# Mutating a nanobody against a Deinococcus ABM domain

The target is an ABM domain-containing protein from Deinococcus: MMLSGEWVHYTEQRGDLPRLWALAQTWAKLPGFAGAEVLYSPGQATKAGELYLLVSRWQGEVPQLELPAGAKGWSFAVLPPEARPR

The starting binder is a nanobody (VHH): QVQLQESGGGLVQPGGSLRLSCAASGSTFSAYIFGWYRQAPGKQREQVATINVGSGTVYADSVKGRFTISRDNAKNTVYLQMNSLKPEDTAVYYCNAKLAFGPPRGPQSWGQGTQVTVSS

In silico complex, binder last:
């Protein structure tokens, strides 16, 4: 299967939205960055805060990203259109 | 909604140089990722270069070392300096913009294009 050349990184963090937003701003300056948005999951909040998901889009492989303590991250290649089921 | 207008295309001999400009208006320039794309007759539009909000760049392999994308936030303008031009660089060149922060597959703005012809 040929890679599409597009990648998505998911960064999950509970609470501390200002820290997550600052991280996104830092990444927005890196080569390959193609956009981002921050999502949250209504109904999954705990005493420790909202559950946030930073979705960043990259042209080419995601670079080595440093994640702050308590955050989790995963990278996925976007499935090319010809590989999608009909 | 950002509006884009390209200029600087023309006819040039192989080995020559051109500088394309993309003037942006109607929105906050500094919030956008910009790109140059090109389309030759009978071919799909292809990405040539992109520049993000921190001036980080990506180039197609076919132009790397010959083309340079830049942005001037004070003039709301994106440039493509094209050096060592080859006949295979002949295409309509388009400027593109999208917000750095927004949904995936959000709206993109396109200029109307400028023709570059490299002919001996």
């Amino acid at each position: 299967m040929m890679l599409s050349g597009e990648w998505v990184h998911y960064t999950e963090q509970r609470g501390d939205l200002p820290r997550l937003w600052a991280l996104a701003q830092t990444w927005a300056k890196l080569p390959g960055f193609a956009g981002a948005e921050v999502l949250y999951s209504p109904g999954q909040a705990t005493k420790a805060g909202e559950l946030y998901l930073l979705v960043s889009r990259w042209q080419g492989e995601v670079p080595q990203l440093e994640l702050p303590a308590g955050a989790k991250g995963w990278s996925f290649a976007v499935l090319p259109p010809e590989a999608r089921p009909r | 909604q950002v509006q884009l207008q390209e200029s600087g295309g023309g006819l040039v001999q192989p080995g020559g140089s051109l500088r394309l400009s993309c003037a942006a208006s109607g929105s906050t320039f500094s919030a956008y990722i910009f790109g140059w794309y090109r389309q030759a007759p009978g071919k799909q539009r292809e990405q040539v270069a992109t520049i993000n909000v921190g001036s980080g760049t990506v180039y197609a392999d076919s132009v790397k070392g010959r083309f340079t994308i830049s942005r001037d936030n004070a003039k709301n303008t994106v440039y493509l300096q094209m050096n060592s031009l080859k006949p295979e660089d002949t295409a309509v060149y388009y400027c593109n913009a999208k917000l750095a922060f927004g949904p995936p597959r959000g709206p993109q703005s396109w200029g109307q294009g400028t023709q570059v012809t490299v002919s001996s």

The site runs from a target helix (Trp21 to Lys29) through a loop (Leu30 to Phe33) into a strand (Ala34 to Glu37), with Arg57 and Gln59 on another strand. The nanobody's CDR3 pairs its backbone with target Ala36, CDR2 meets the end of the helix, and CDR1 rests on target Phe33 and Ala34. Numbering is sequential along each chain and follows no antibody scheme.

All structures and outcomes here are computed predictions, and no binding was measured. Each design is made from the best one so far, called the baseline.

## 1. T28I and P107A

Neither Thr28 in CDR1 nor Pro107 in CDR3 keeps contact with the target. The double mutant is predicted to bind worse and is dropped. It cannot be placed reliably on the target, so contacts offer no explanation, and neither mutation can be singled out.

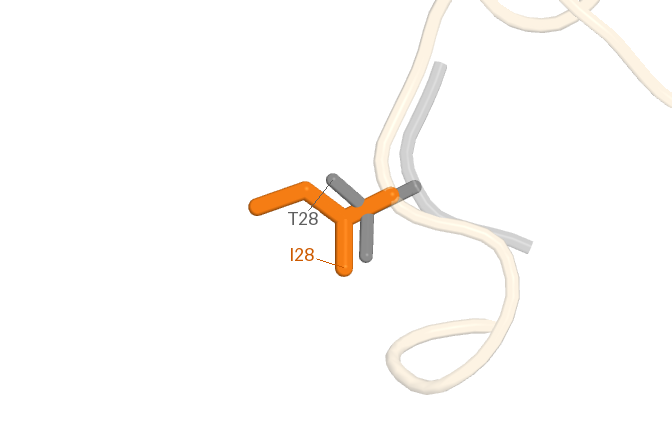
T28I, with the old side chain gray and the new one orange; target residues, blue in these close-ups, are too distant to appear here. Throughout, dashed lines are the polar contacts of just the one model drawn; the description keeps to bonds found in a majority of the models.

## 2. V53I

Val53 in CDR2 lies against Ala28 of the target helix. Predicted binding improves with isoleucine, which enters the baseline. Ile53 keeps that contact, and binder Val58 now packs against target Gln59. The extra carbon may fit the helix surface better and settle CDR2 a little differently.

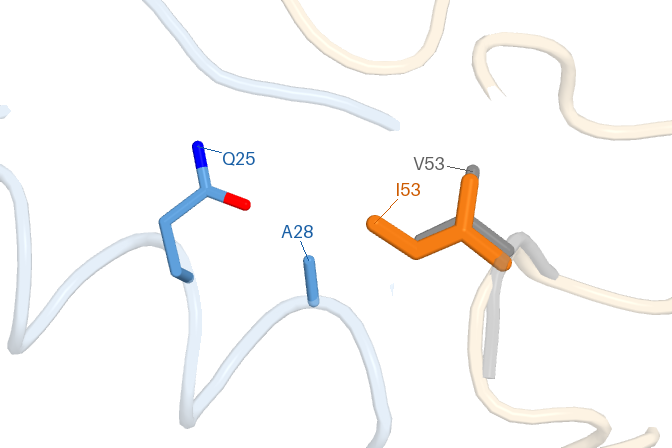
V53I beside target Gln25 and Ala28.

## 3. G56A

Gly56 in CDR2 only grazes target Lys29 and Pro31. With alanine, predicted affinity rises sharply, and the mutation is kept. The new methyl group rests on the ring of target Pro31. It probably buries a small nonpolar patch, and alanine may also restrain a loop that glycine left flexible.

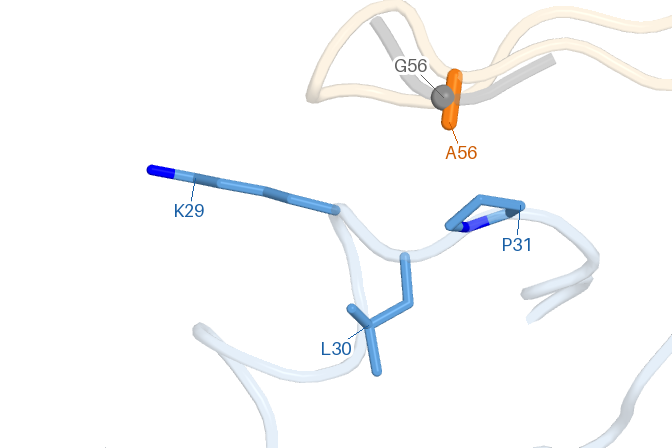
G56A with target Lys29, Leu30 and Pro31.

## 4. K98R and R105G

In CDR3, Lys98 brushes target Ala34, while Arg105 sits near another positive charge, target Arg84. Predicted binding is essentially unchanged, so the baseline stands. Arg98 is as marginal a contact as the lysine was, and Gly105 has no lasting partner. Any relief of charge repulsion is perhaps too small to show, or is offset by K98R.

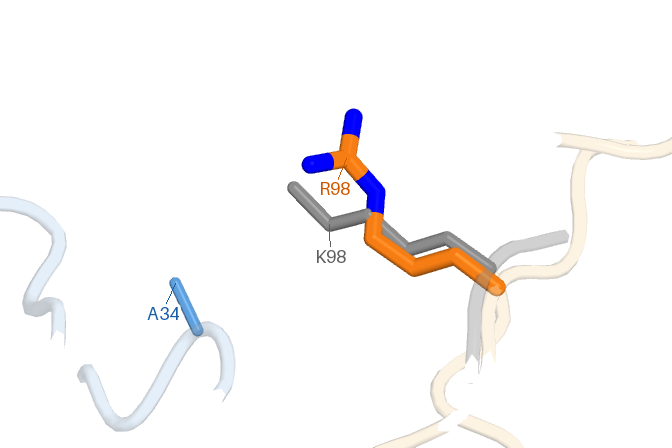
K98R next to target Ala34.

## 5. T28N and Q108E

Binder Thr28 and Gln108 both lack a steady partner on the target. Computed binding stays about level, and neither mutation is retained. The new residues make no lasting contact either, which may be why a polar swap and an added negative charge matter little together.

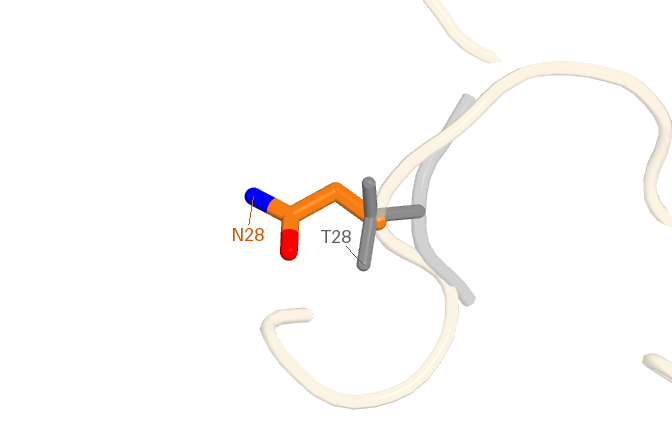
T28N, with no target residue near enough to draw.

## 6. V58Q

Val58 in CDR2 leans on target Gln59. Glutamine here is expected to hurt, so valine stays. Gln58 lies against target Gly32 instead, and a hydrogen bond that the baseline now makes from binder Thr50 to target Gln59 disappears. The short, branched valine seems better suited to holding this cluster together than a long polar chain.

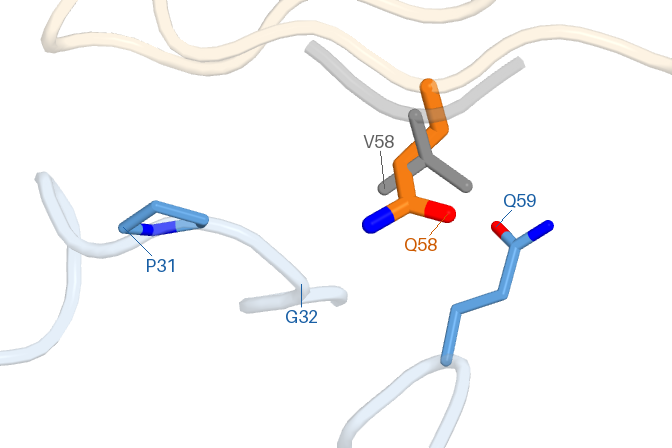
V58Q among target Pro31, Gly32 and Gln59.

## 7. A31S and P107G

Ala31 in CDR1 and Pro107 in CDR3 make no sustained contact with the target. This design is predicted to bind better and becomes the baseline. Ser31 and Gly107 gain no steady contacts to explain it. A change in loop conformation is possible, but the credit cannot be divided between them.

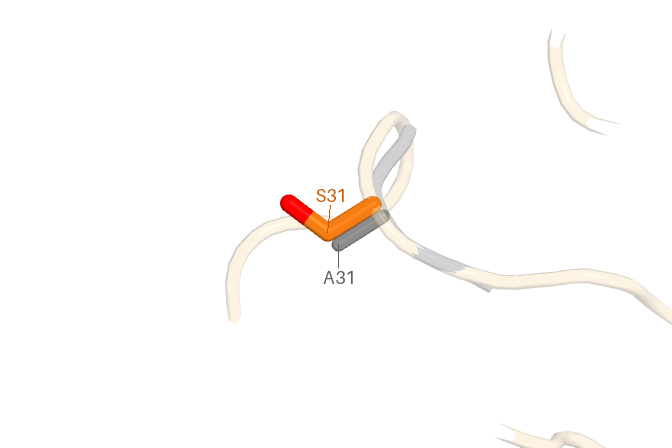
A31S, with no target residue within drawing range.

## 8. T50V

Thr50 in CDR2 hydrogen-bonds to target Gln59. Predicted affinity falls with valine, and threonine is retained. Val50 has nearly the same shape, but with a methyl replacing the hydroxyl it hardly engages target Gln59. That close comparison suggests that the hydrogen bond is what this position contributes.

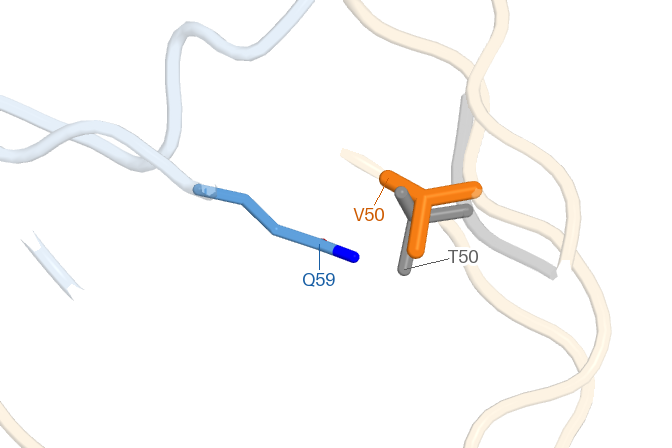
T50V beside target Gln59.

## 9. R105G

The mutation from design 4 returns alone, in a baseline where binder Arg105 has no persistent target contact. Computed binding goes up, and glycine is carried forward. Gly105 has no steady partner either, so contacts do not account for the gain. Less positive charge or a freer CDR3 might help. The contrast with design 4 could reflect either the absence of K98R or the changed baseline.

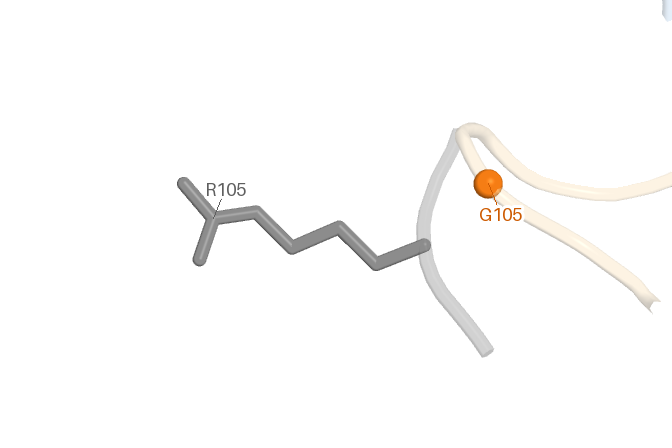
R105G, with no target residue close enough to show.

## 10. P104Y

Pro104 in CDR3 sits against target Arg57. Predicted binding is reduced with tyrosine, and the design is set aside. Tyr104 still packs there and adds a backbone-mediated hydrogen bond with target Glu37, so the loss is not evident from its contacts. Proline's rigid ring may be useful for shaping the loop.

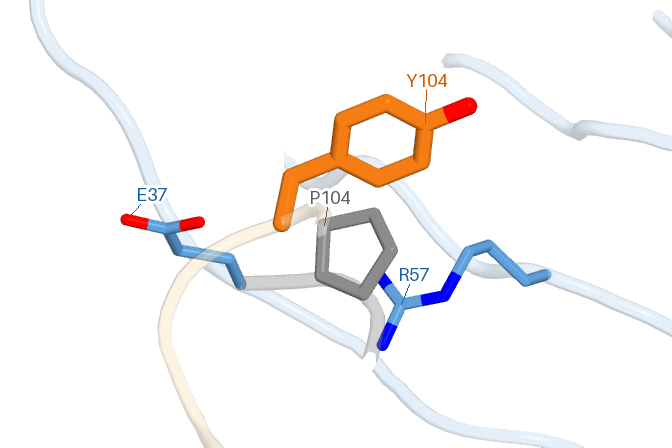
P104Y with target Glu37 and Arg57.

## 11. T50Y

Binder Thr50, the hydrogen-bond partner of target Gln59, now becomes tyrosine. The design is predicted to bind worse, leaving the baseline as it is. Tyr50 hydrogen-bonds to the backbone of target Gly32 and Phe33 and packs against both, as well as Gln59. However, target Gln59 loses the threonine's hydrogen bond and its contact with binder Val58. As with T50V, disturbing that arrangement appears costly, even when new contacts form.

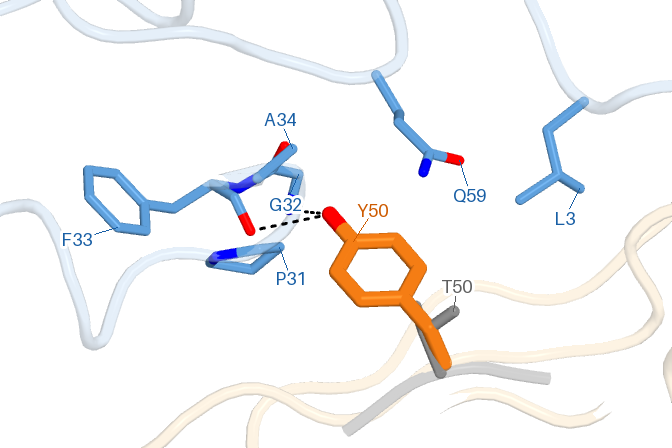
T50Y surrounded by target Leu3, Pro31, Gly32, Phe33, Ala34 and Gln59.

## 12. G102P

Gly102 in CDR3 uses its backbone to hydrogen-bond with the backbone of target Ala36 and with target Arg57. Computed binding goes down steeply, and proline is not adopted. Pro102 merely skims target Ala36, both bonds are gone, and binder Pro104 leaves target Arg57. Proline has no amide hydrogen to donate and restricts backbone angles, which probably prevents pairing with the strand.

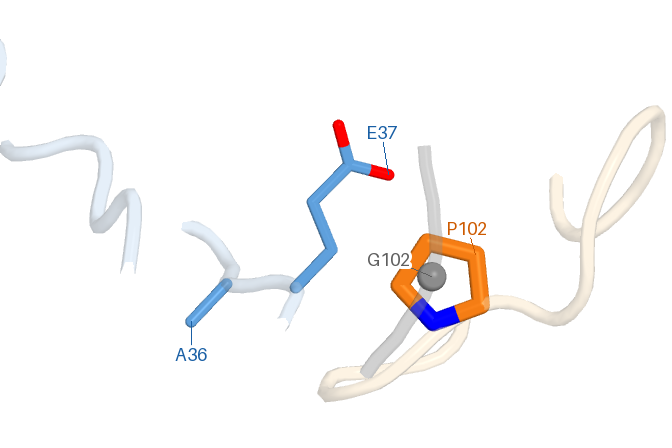
G102P alongside target Ala36 and Glu37.

## 13. I33Y and A100Y

Ile33 in CDR1 packs against target Phe33 and Ala34, and Ala100 in CDR3 shares a backbone hydrogen bond with target Ala36. Together the tyrosines are expected to hurt badly, and both are discarded. No reliable bound arrangement emerges. Two large rings may crowd a closely fitted region, though either alone could be responsible.

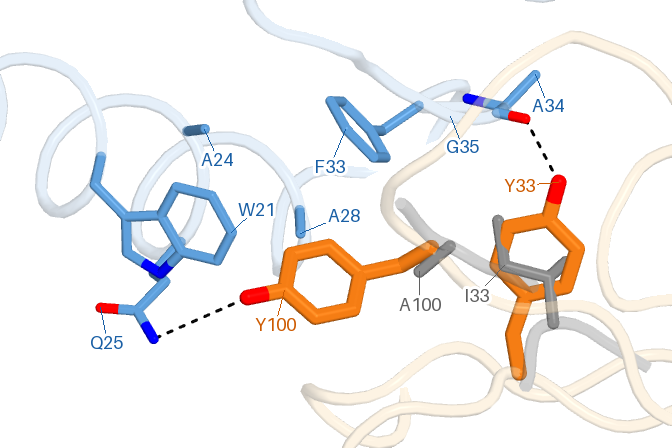
I33Y and A100Y with target Trp21, Ala24, Gln25, Ala28, Phe33, Ala34 and Gly35.

## 14. P103T

Pro103 in CDR3 makes only glancing contact with target Glu37 and Arg57. Threonine lowers predicted affinity, so proline remains. Thr103 keeps just the faint contact with target Glu37. With so little direct interaction at stake, the likelier cause is lost rigidity next to binder Gly102.

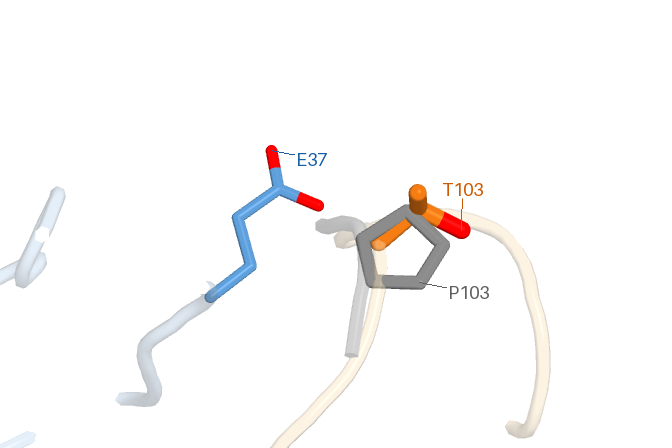
P103T near target Glu37.

## 15. G102F

Phenylalanine replaces binder Gly102, whose backbone bonds to target Ala36 and Arg57. Predicted binding is greatly reduced, and the baseline keeps glycine. Phe102 preserves the Ala36 bond and lies over target Gly35 and Glu37, but the Arg57 bond is lost. Binder Pro104 also parts from target Arg57, and binder Val58 from target Gln59. Taken with G102P, this suggests that the loop needs glycine's small size or backbone freedom to seat itself.

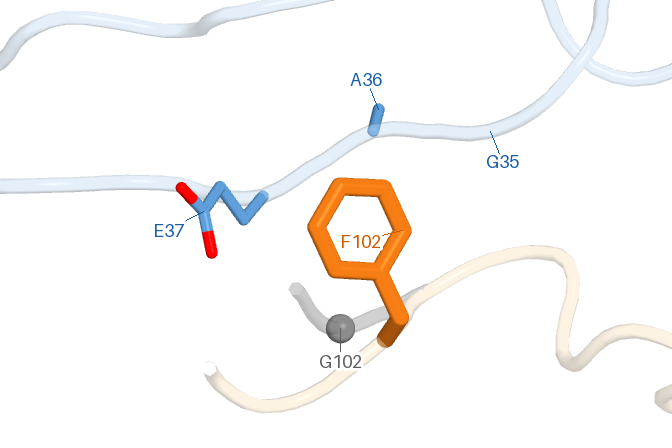
G102F against target Gly35, Ala36 and Glu37.

## 16. F101A

Phe101 in CDR3 nestles between the target's helix and strand, touching Trp21, Ala24, Gln25, Ala28, Phe33 and Ala36. The alanine design is predicted to bind far worse and is not kept. Its position on the target becomes uncertain. A methyl group presumably cannot fill this largely nonpolar pocket, implying that the ring acts as an anchor.

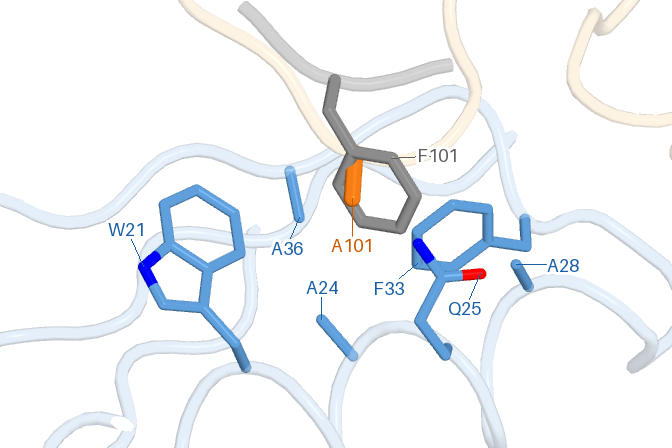
F101A with target Trp21, Ala24, Gln25, Ala28, Phe33 and Ala36.

## The final design

The best overall is design 9, which carries A31S, V53I, G56A, R105G and P107G. It is predicted to bind far better than the starting nanobody, and its interface is modelled with confidence.

Its sequence is: QVQLQESGGGLVQPGGSLRLSCAASGSTFSSYIFGWYRQAPGKQREQVATINIGSATVYADSVKGRFTISRDNAKNTVYLQMNSLKPEDTAVYYCNAKLAFGPPGGGQSWGQGTQVTVSS

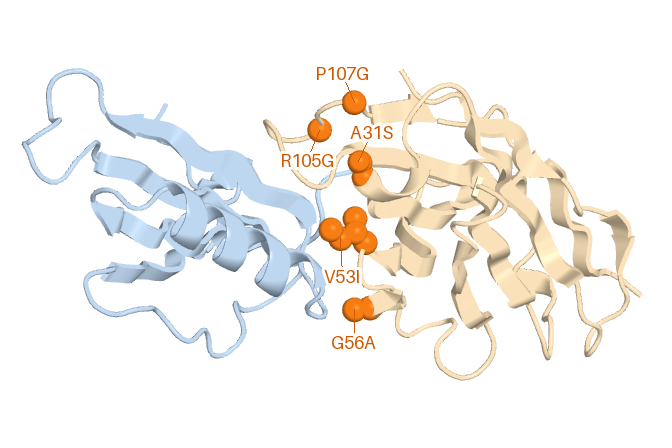
The whole final complex, with the target pale blue, the binder pale orange and side chains that differ from the start as orange spheres.

## What this target wants from a binder

The predictions favor a CDR3 that puts a large hydrophobic ring, Phe101, between the target's helix and strand, while the flanking Ala100 and Gly102 pair with the backbone of target Ala36. Glycine is strongly preferred at binder position 102, and prolines at 103 and 104 outperform the replacements tried.

In CDR2, they favor modest nonpolar side chains: Ile53 on target Ala28, Ala56 on target Pro31 and Val58 on target Gln59. Binder position 50 suits threonine, whose small hydroxyl-bearing side chain joins framework Gln47 in hydrogen-bonding to that glutamine. Binder Asn52 bonds to the backbone of target Ala28 and Leu30, and binder Ile33 covers target Phe33 and Ala34, although positions 33, 47 and 52 are never tested alone. Away from the contacts, glycine is favored at binder position 105, as is the pair Ser31 and Gly107.

The predictions argue against trimming the Phe101 ring, adding bulk beside it, interrupting the backbone pairing, or trading the contacts around target Gln59 for new ones nearby.